Q: The target is a DUF87 domain-containing protein from Phormidesmis priestleyi.

Target sequence: MQDLLSYPSVLIWGAPGAGKSTFAEWLMSERVKAGHKLEILDPHREFGQWDGLDTFGDGMNFNAIDDRLKAFADLVESRYLGRSKKADFNPRPLTVLAEEFTQWAKKCEHSASFFEMSVSDIRKINCHVVYGVEPRYV

Starting nanobody, numbered sequentially: EVQLQESGGGLVQAGGSLRLSCAASGSSLSNYQAGWYRQAPGKQREVVAVIQANGSALYVDSVKGRFTISRDNAKNTVYLQMNSLKPEDTAVYYCNVYSLRGLEYEEWGKGTLVTVSS

Predicted complex (target, then binder):
Amino acid sequence: MQDLLSYPSVLIWGAPGAGKSTFAEWLMSERVKAGHKLEILDPHREFGQWDGLDTFGDGMNFNAIDDRLKAFADLVESRYLGRSKKADFNPRPLTVLAEEFTQWAKKCEHSASFFEMSVSDIRKINCHVVYGVEPRYV
Amino acid sequence: EVQLQESGGGLVQAGGSLRLSCAASGSSLSNYQAGWYRQAPGKQREVVAVIQANGSALYVDSVKGRFTISRDNAKNTVYLQMNSLKPEDTAVYYCNVYSLRGLEYEEWGKGTLVTVSS
């Protein structure tokens, strides 16, 4: 279980409502407790989901999500620059949850670059991405 | 630059209540995540509660139902209401603010001591 908190990217697979959302909420809560800053990208968010977490995209607001995808790319670049300039670079751990990413990725200009960064070794700069996906995504 | 000053700590008997305040100066906290953390002697600093810019809050299990985090953006202040205090709540309590909207930014307060006697 502690290994899930340290990995740069985590894929959460499962049917909607089959316990996947509950596990993802638990995982995000545990990351906050471990000191991570979180952002949740969920255009289909239901009332009461992600309680206490910083969420974006409510009501299929894909522009709000795309702004966060771009901001993530900018943050990654900024952190790599900081890493090159400081011997003990250790920024606050950041986790982004992209809930059902493939269902809305085409609606966002920056989704491809976000995905490419998420599969790189961004743990070096304390960045983590979690994908919540449907069963066909394994 | 945001400067954070905690207040409201002190000595209280078990079962009592305290209200911590974290006053910010230098700029508005309205877009910041804010939080309370604590560090007991010999232990690592741990999260107690976090509140998002929109007021949504999350608590660690050990304080849930007893502590309430809140914010007053007009006063540029974050609060922690601590009820039903226990000796294990004894720690130095730190205020923290964090933002990723724009340039990444984080600040910590200097801490306020809470001592809960049995």

A: All structures and effects on binding here are computed predictions, presumably reasonable but not measured.

Q: The first candidate has L58N in CDR2 and L100I in CDR3. L58 rests against target S29, G52 and L53, while L100 lies on target K37, L75 and L94 and hydrogen-bonds to R68 through its backbone. What happens?

A: It ranks far worse than the start, with no reliable placement on the target. A polar asparagine or a differently branched isoleucine may spoil the leucines' packing.

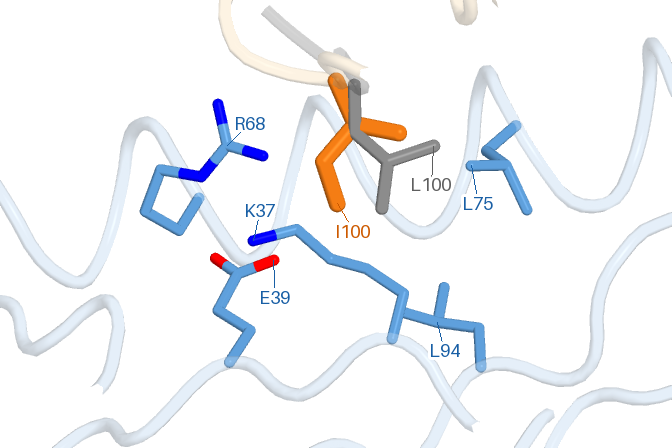
L100I near target K37, R68 and L75, with the old side chain gray, the new one orange and target residues blue. These views use one predicted model apiece and draw its polar contacts as dashes; the discussion ignores those that don't recur across predictions.

Q: What about V50F, Y98Q, R101Y and E106Q? V50 touches target V32, and Y98 lies against target K37 and R92 and hydrogen-bonds to R79. R101 pairs with target D54 and touches F56, and E106 pairs with target R92.

A: Predicted binding is greatly reduced, and the complex becomes uncertain. Removing the charges behind both salt bridges is one plausible cause.

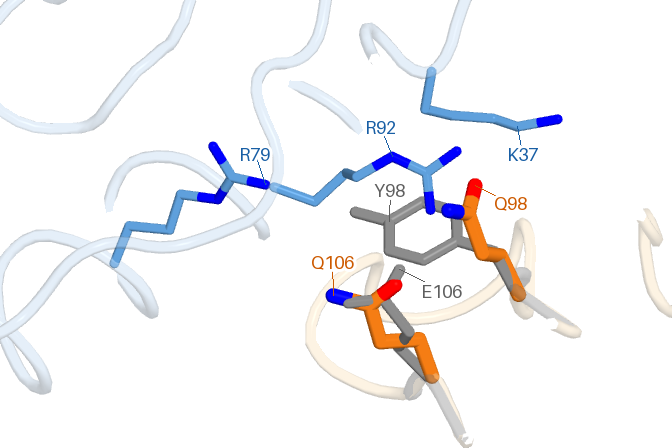
Y98Q and E106Q overlaid on the earlier pose, near target K37, R79 and R92.

Q: And Y98T with E106R, at two of those same CDR3 positions?

A: The predicted effect is strongly negative, with no dependable pose. Threonine probably lacks the ring's reach, and arginine would face a like charge in target R92.

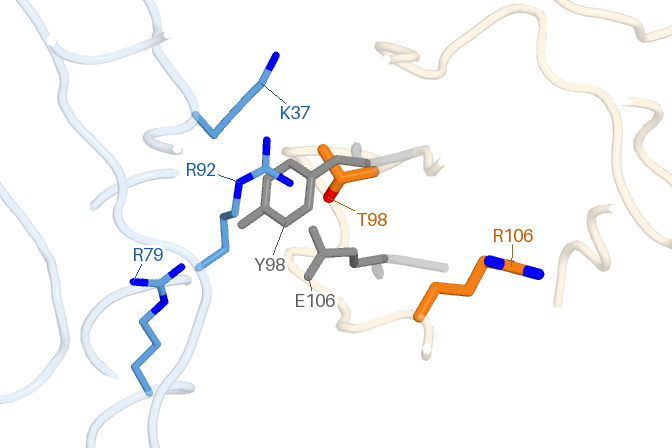
Y98T and E106R overlaid on the earlier pose, beside target K37, R79 and R92.

Q: Next come Q52T, A57S, N96Y and E106W. Q52 hydrogen-bonds to the target's G52 backbone and touches L53 and D54, A57 grazes target G52, and N96 and E106 both bond to target R92.

A: This is far inferior by the score, and its placement is unresolved. Two bulky aromatics may crowd target R92 while removing its polar partners.

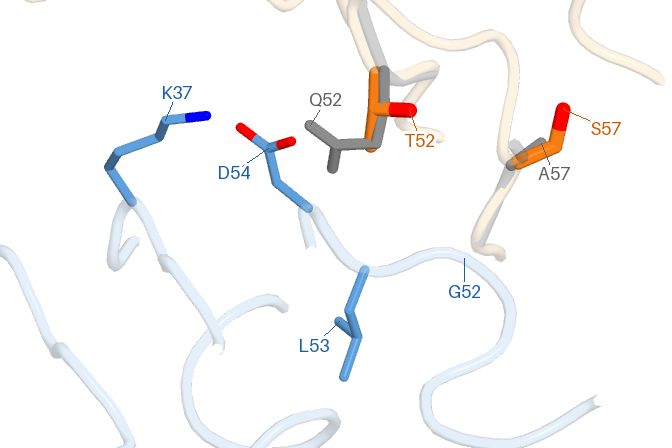
Q52T and A57S overlaid on the earlier pose, near target G52, L53 and D54.

Q: How about Q33V and E104D? Q33, in CDR1, rests on target K37. E104, in CDR3, touches L75 and pairs with R79 on a target helix.

A: The modelled interaction gets stronger, making this the working design. V33 has no consistent contact, but D104 pairs with both target K37 and R79, and binder S99 gains a backbone hydrogen bond to K37. The shorter side chains may let CDR3 settle against the target's strand, though neither substitution is isolated.

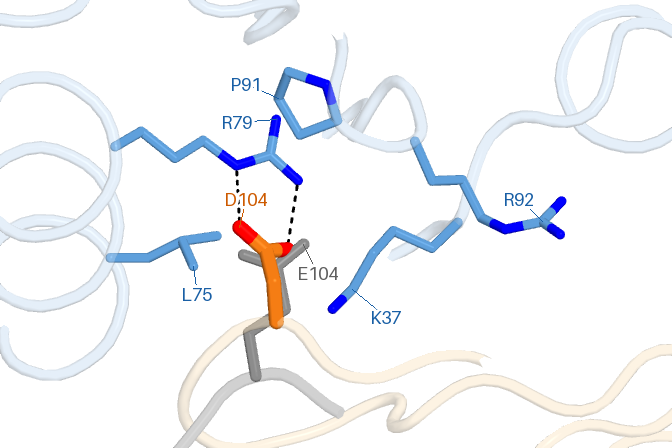
E104D with target K37, L75 and R79.

Q: What do S99W, G102M, L103D and E106Y do in CDR3? S99 has that new backbone bond, G102 grazes target L75, L103 rests on it, and E106 pairs with target R92.

A: The candidate ranks much worse, without a trustworthy pose. Added bulk, a charge beside a hydrophobic residue or the lost acid at 106 could each contribute.

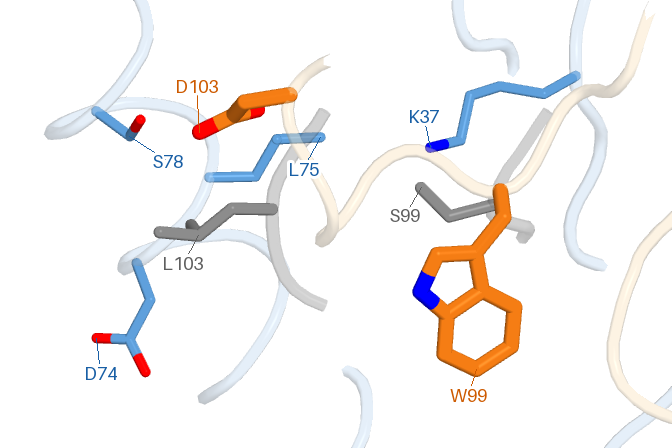
L103D and S99W overlaid on the earlier pose, near target K37, D74 and L75.

Q: Consider Q52L, A53V, N54R and S56A in CDR2. Q52 now only skims target G52, L53 and D54, A53 and N54 have no steady partners, and S56 touches target G52.

A: Predicted binding is improved, and all four enter the working design. R54 forms a salt bridge with target D58 and hydrogen-bonds to T55, despite lying near the target's positive R45. The backbones of V53 and R54 bond to target D54, A56 bonds backbone to backbone with target G52, and L52 covers target L53 and D54. Binder R101 loses its hold on target D54 and F56, but the closer fit to this acidic loop probably outweighs that.

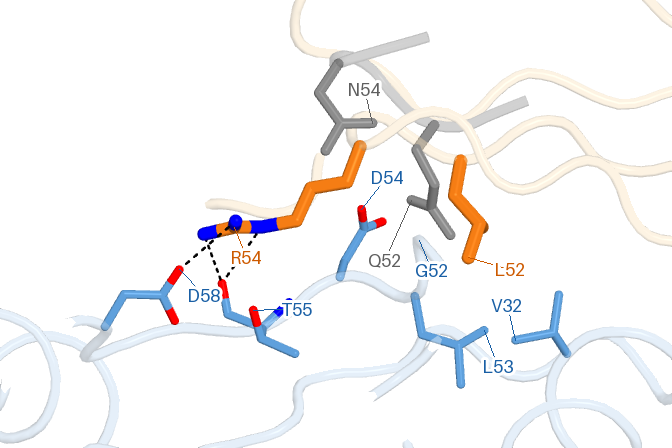
N54R and Q52L with target L53, D54, T55 and D58.

Q: Then L52S and R101N? L52 lies on target L53 and D54, and R101 now just brushes target K37 and R68.

A: Predicted binding is essentially unchanged, so the working design stays. S52 hydrogen-bonds to the target's G52 backbone, perhaps making up for the lost packing, and N101 hardly reaches target R68.

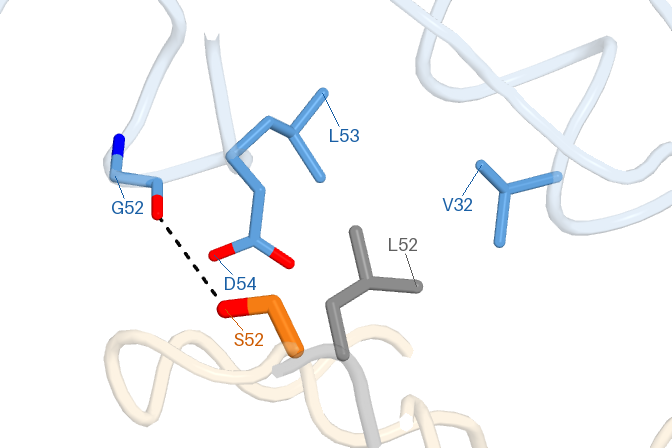
L52S with target G52, L53 and D54.

Q: Suppose R54H joins E106Q. R54 bonds to target D54, T55 and D58, and E106 to target R92.

A: The modelled interaction gets much weaker, with no settled pose. Histidine is shorter and mostly neutral, and glutamine is uncharged, so both salt bridges are probably lost.

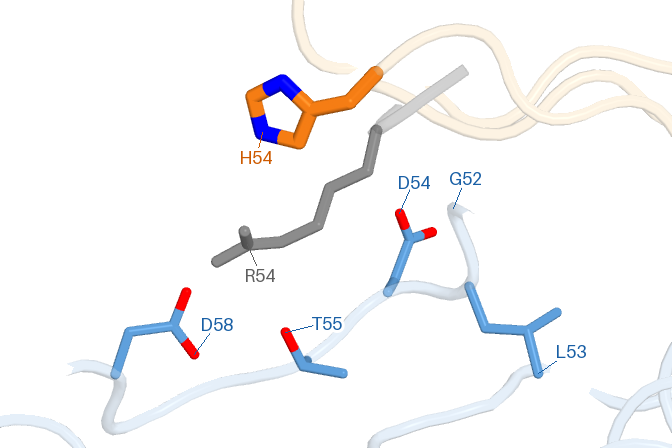
R54H overlaid on the earlier pose, near target D54, T55 and D58.

Q: What of V33R and L100W? V33 barely reaches target D54, while L100 lies on target D54 and F56, its backbone bonded to R68.

A: The predicted effect is sharply negative, and the arrangement is uncertain. Both replacements are much larger and may not fit.

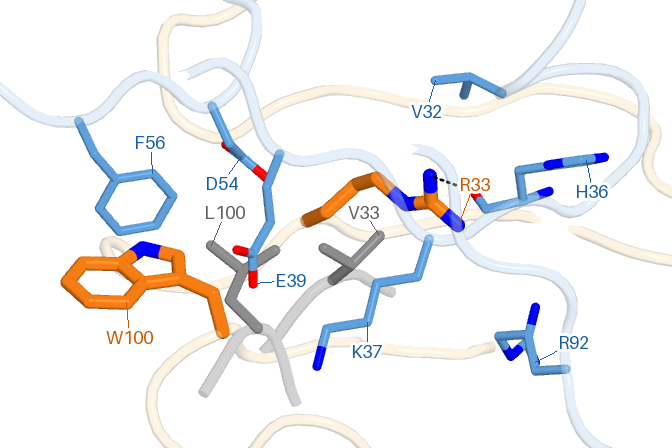
L100W and V33R near target K37, D54 and F56.

Q: Another candidate combines R54Y, L58V, N96Q and L103V. R54 reaches target D58, L58 rests on target S29 and V32, N96 bonds to target R92, and L103 touches target D74.

A: It ranks far worse. Q96 keeps its bond, V58 lies on target V32 and K33, and V103 only grazes target K37. Y54 merely rests on target D54, and binder V53 loses its backbone bond there. Losing the arginine's polar network is the likeliest explanation.

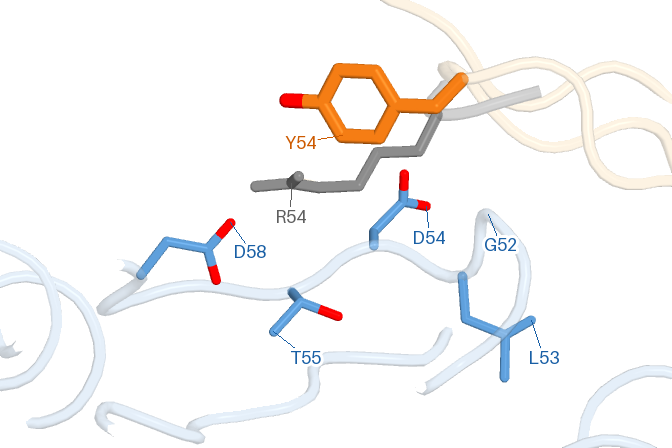
R54Y with target D54, T55 and D58.

Q: And L52E, R54L, L103A and D104S? L52 and R54 hold the target's loop around D54, L103 touches target D74, and D104 touches target L75 and pairs with R79.

A: By the score it is greatly inferior, and no clear pose emerges. It removes two salt-bridging side chains and puts an acid near target D54, all plausibly costly.

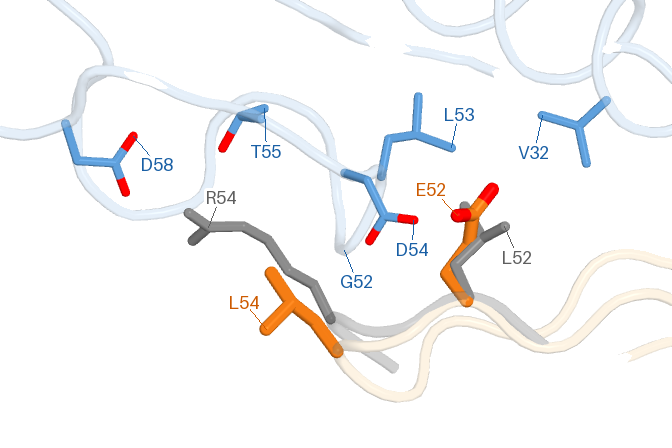
R54L and L52E overlaid on the earlier pose, near target L53, D54 and D58.

Q: How do A56N and S99D fare? Their backbones currently bond to target G52 and K37, respectively.

A: Predicted binding is reduced. D99 keeps its bond, while N56 still touches target G52 but bonds to the target's D51 backbone instead. Binder V53 and R54 lose their backbone bonds to target D54, and R54 its salt bridge, suggesting that the larger asparagine shifts CDR2.

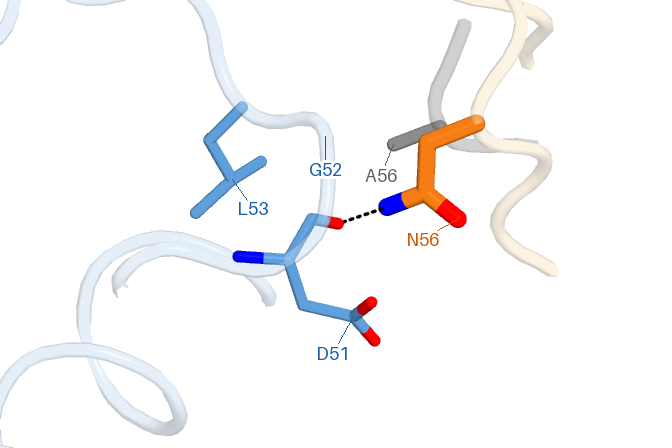
A56N with target D51, G52 and L53.

Q: Take S30R, L52Q, R54N and D104E. S30, in CDR1, has no regular partner, L52 and R54 meet the target's acidic loop, and D104 pairs with target R79.

A: The modelled interaction weakens greatly, leaving the pose in doubt. Three substitutions restore starting residues, so they may be undoing the earlier gains, though S30R could also matter.

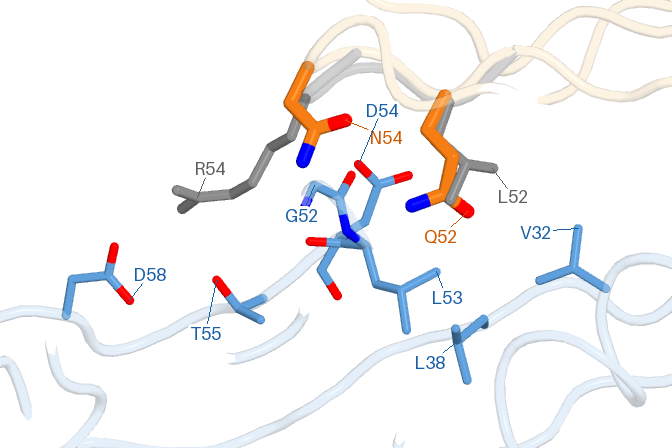
R54N and L52Q overlaid on the earlier pose, near target L53, D54 and D58.

Q: What follows from L52H, A56S, L58S and D104M? L52 touches target L53 and D54, A56 target G52, L58 target S29 and V32, and D104 target L75 and R79.

A: A large negative effect is predicted, without a reliable complex. Methionine cannot form the salt bridge, and serine at 58 probably gives up hydrophobic packing.

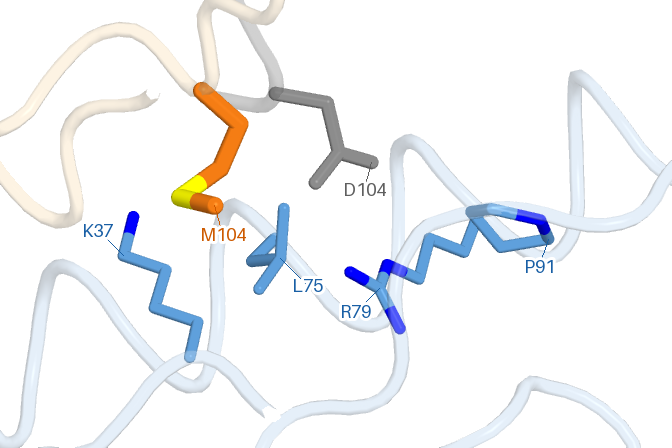
D104M overlaid on the earlier pose, near target K37, L75 and R79.

Q: And R54N with E106G, replacing the partners of target D58 and R92?

A: This ranks much worse, and its placement is unclear. The start has a pose with N54, which casts suspicion on E106G, although the two are not separated here.

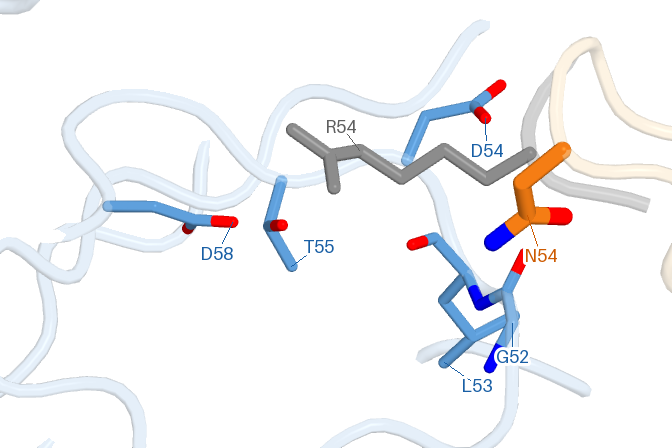
R54N overlaid on the earlier pose, beside target D54, T55 and D58.

Q: What if L52H accompanies S99W? L52 lies on target L53 and D54, and the S99 backbone bonds to target K37.

A: Predicted binding is greatly reduced. W99 retains the bond, but H52 touches only target L53, and binder V53 and R54 lose their backbone bonds to target D54. Since serine appears tolerated at 52, the histidine ring may be displacing CDR2, though the tryptophan could share the blame.

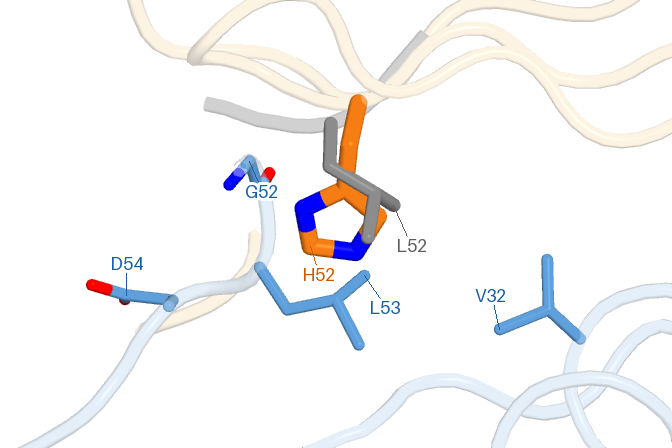
L52H with target G52, L53 and D54.

Q: What about Y59R in CDR2 and R101G in CDR3? Y59 skims target K33, and R101 skims target K37 and R68.

A: The candidate is superior by the score and becomes the working design. R59 still barely meets target K33, whereas the G101 backbone hydrogen-bonds to target E39 and R68. Glycine may let the loop approach more closely while removing a positive charge near basic residues, but its share of the gain is not isolated.

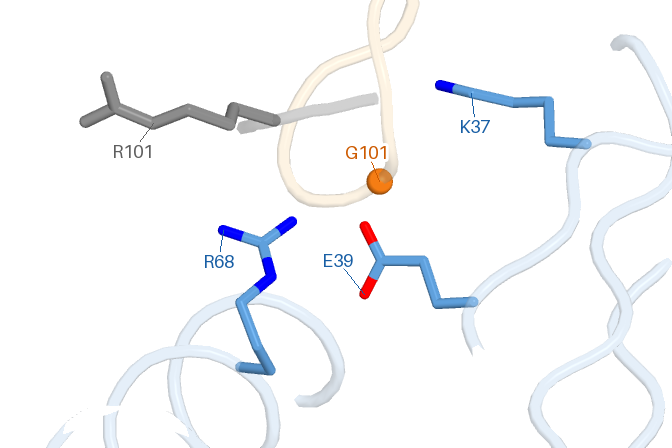
R101G near target K37, E39 and R68, with the old binder overlaid on the new pose.

Q: Which design is best overall?

A: That one, carrying Q33V, Q52L, A53V, N54R, S56A, Y59R, R101G and E104D. It ranks far better than the start, with a confidently predicted interface.

Final sequence: EVQLQESGGGLVQAGGSLRLSCAASGSSLSNYVAGWYRQAPGKQREVVAVILVRGAALRVDSVKGRFTISRDNAKNTVYLQMNSLKPEDTAVYYCNVYSLGGLDYEEWGKGTLVTVSS

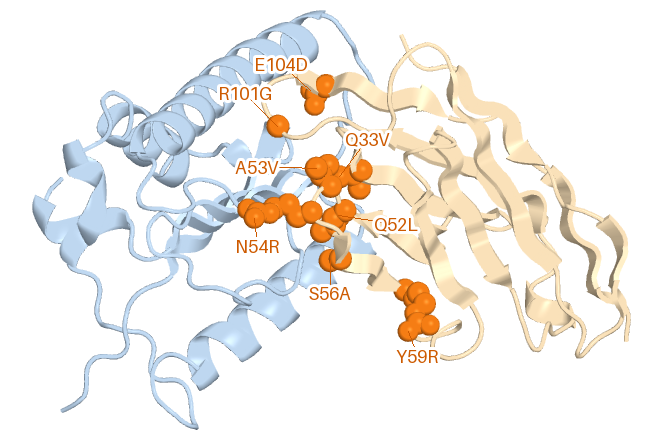
The final complex, with the target pale blue, the binder pale orange and side chains that differ from the start as orange spheres.

Q: What does this target want from a binder?

A: The predictions favor matching two oppositely charged regions. At the target's acidic loop, they favor arginine at binder 54, reaching target T55 and D58, with a small residue at 56 and leucine or perhaps serine at 52. At the basic patch, they favor aspartate at binder 104 for target R79, and E106, N96 and framework Y37 around target R92.

Between these regions, binder Y98 lies against target K37 and R92, and the CDR3 backbone bonds to target K37, E39 and R68, apparently helped by glycine at 101. Binder V47, V50 and L58 supply hydrophobic packing on the target helix bearing V32 and K33, and L100 covers target F56.

The predictions argue against replacing binder R54 or E106, removing the acid at 104, and adding bulk at 33, 56, 99 or 100 or a ring at 52. Every candidate changes several residues, so these individual preferences remain inferences.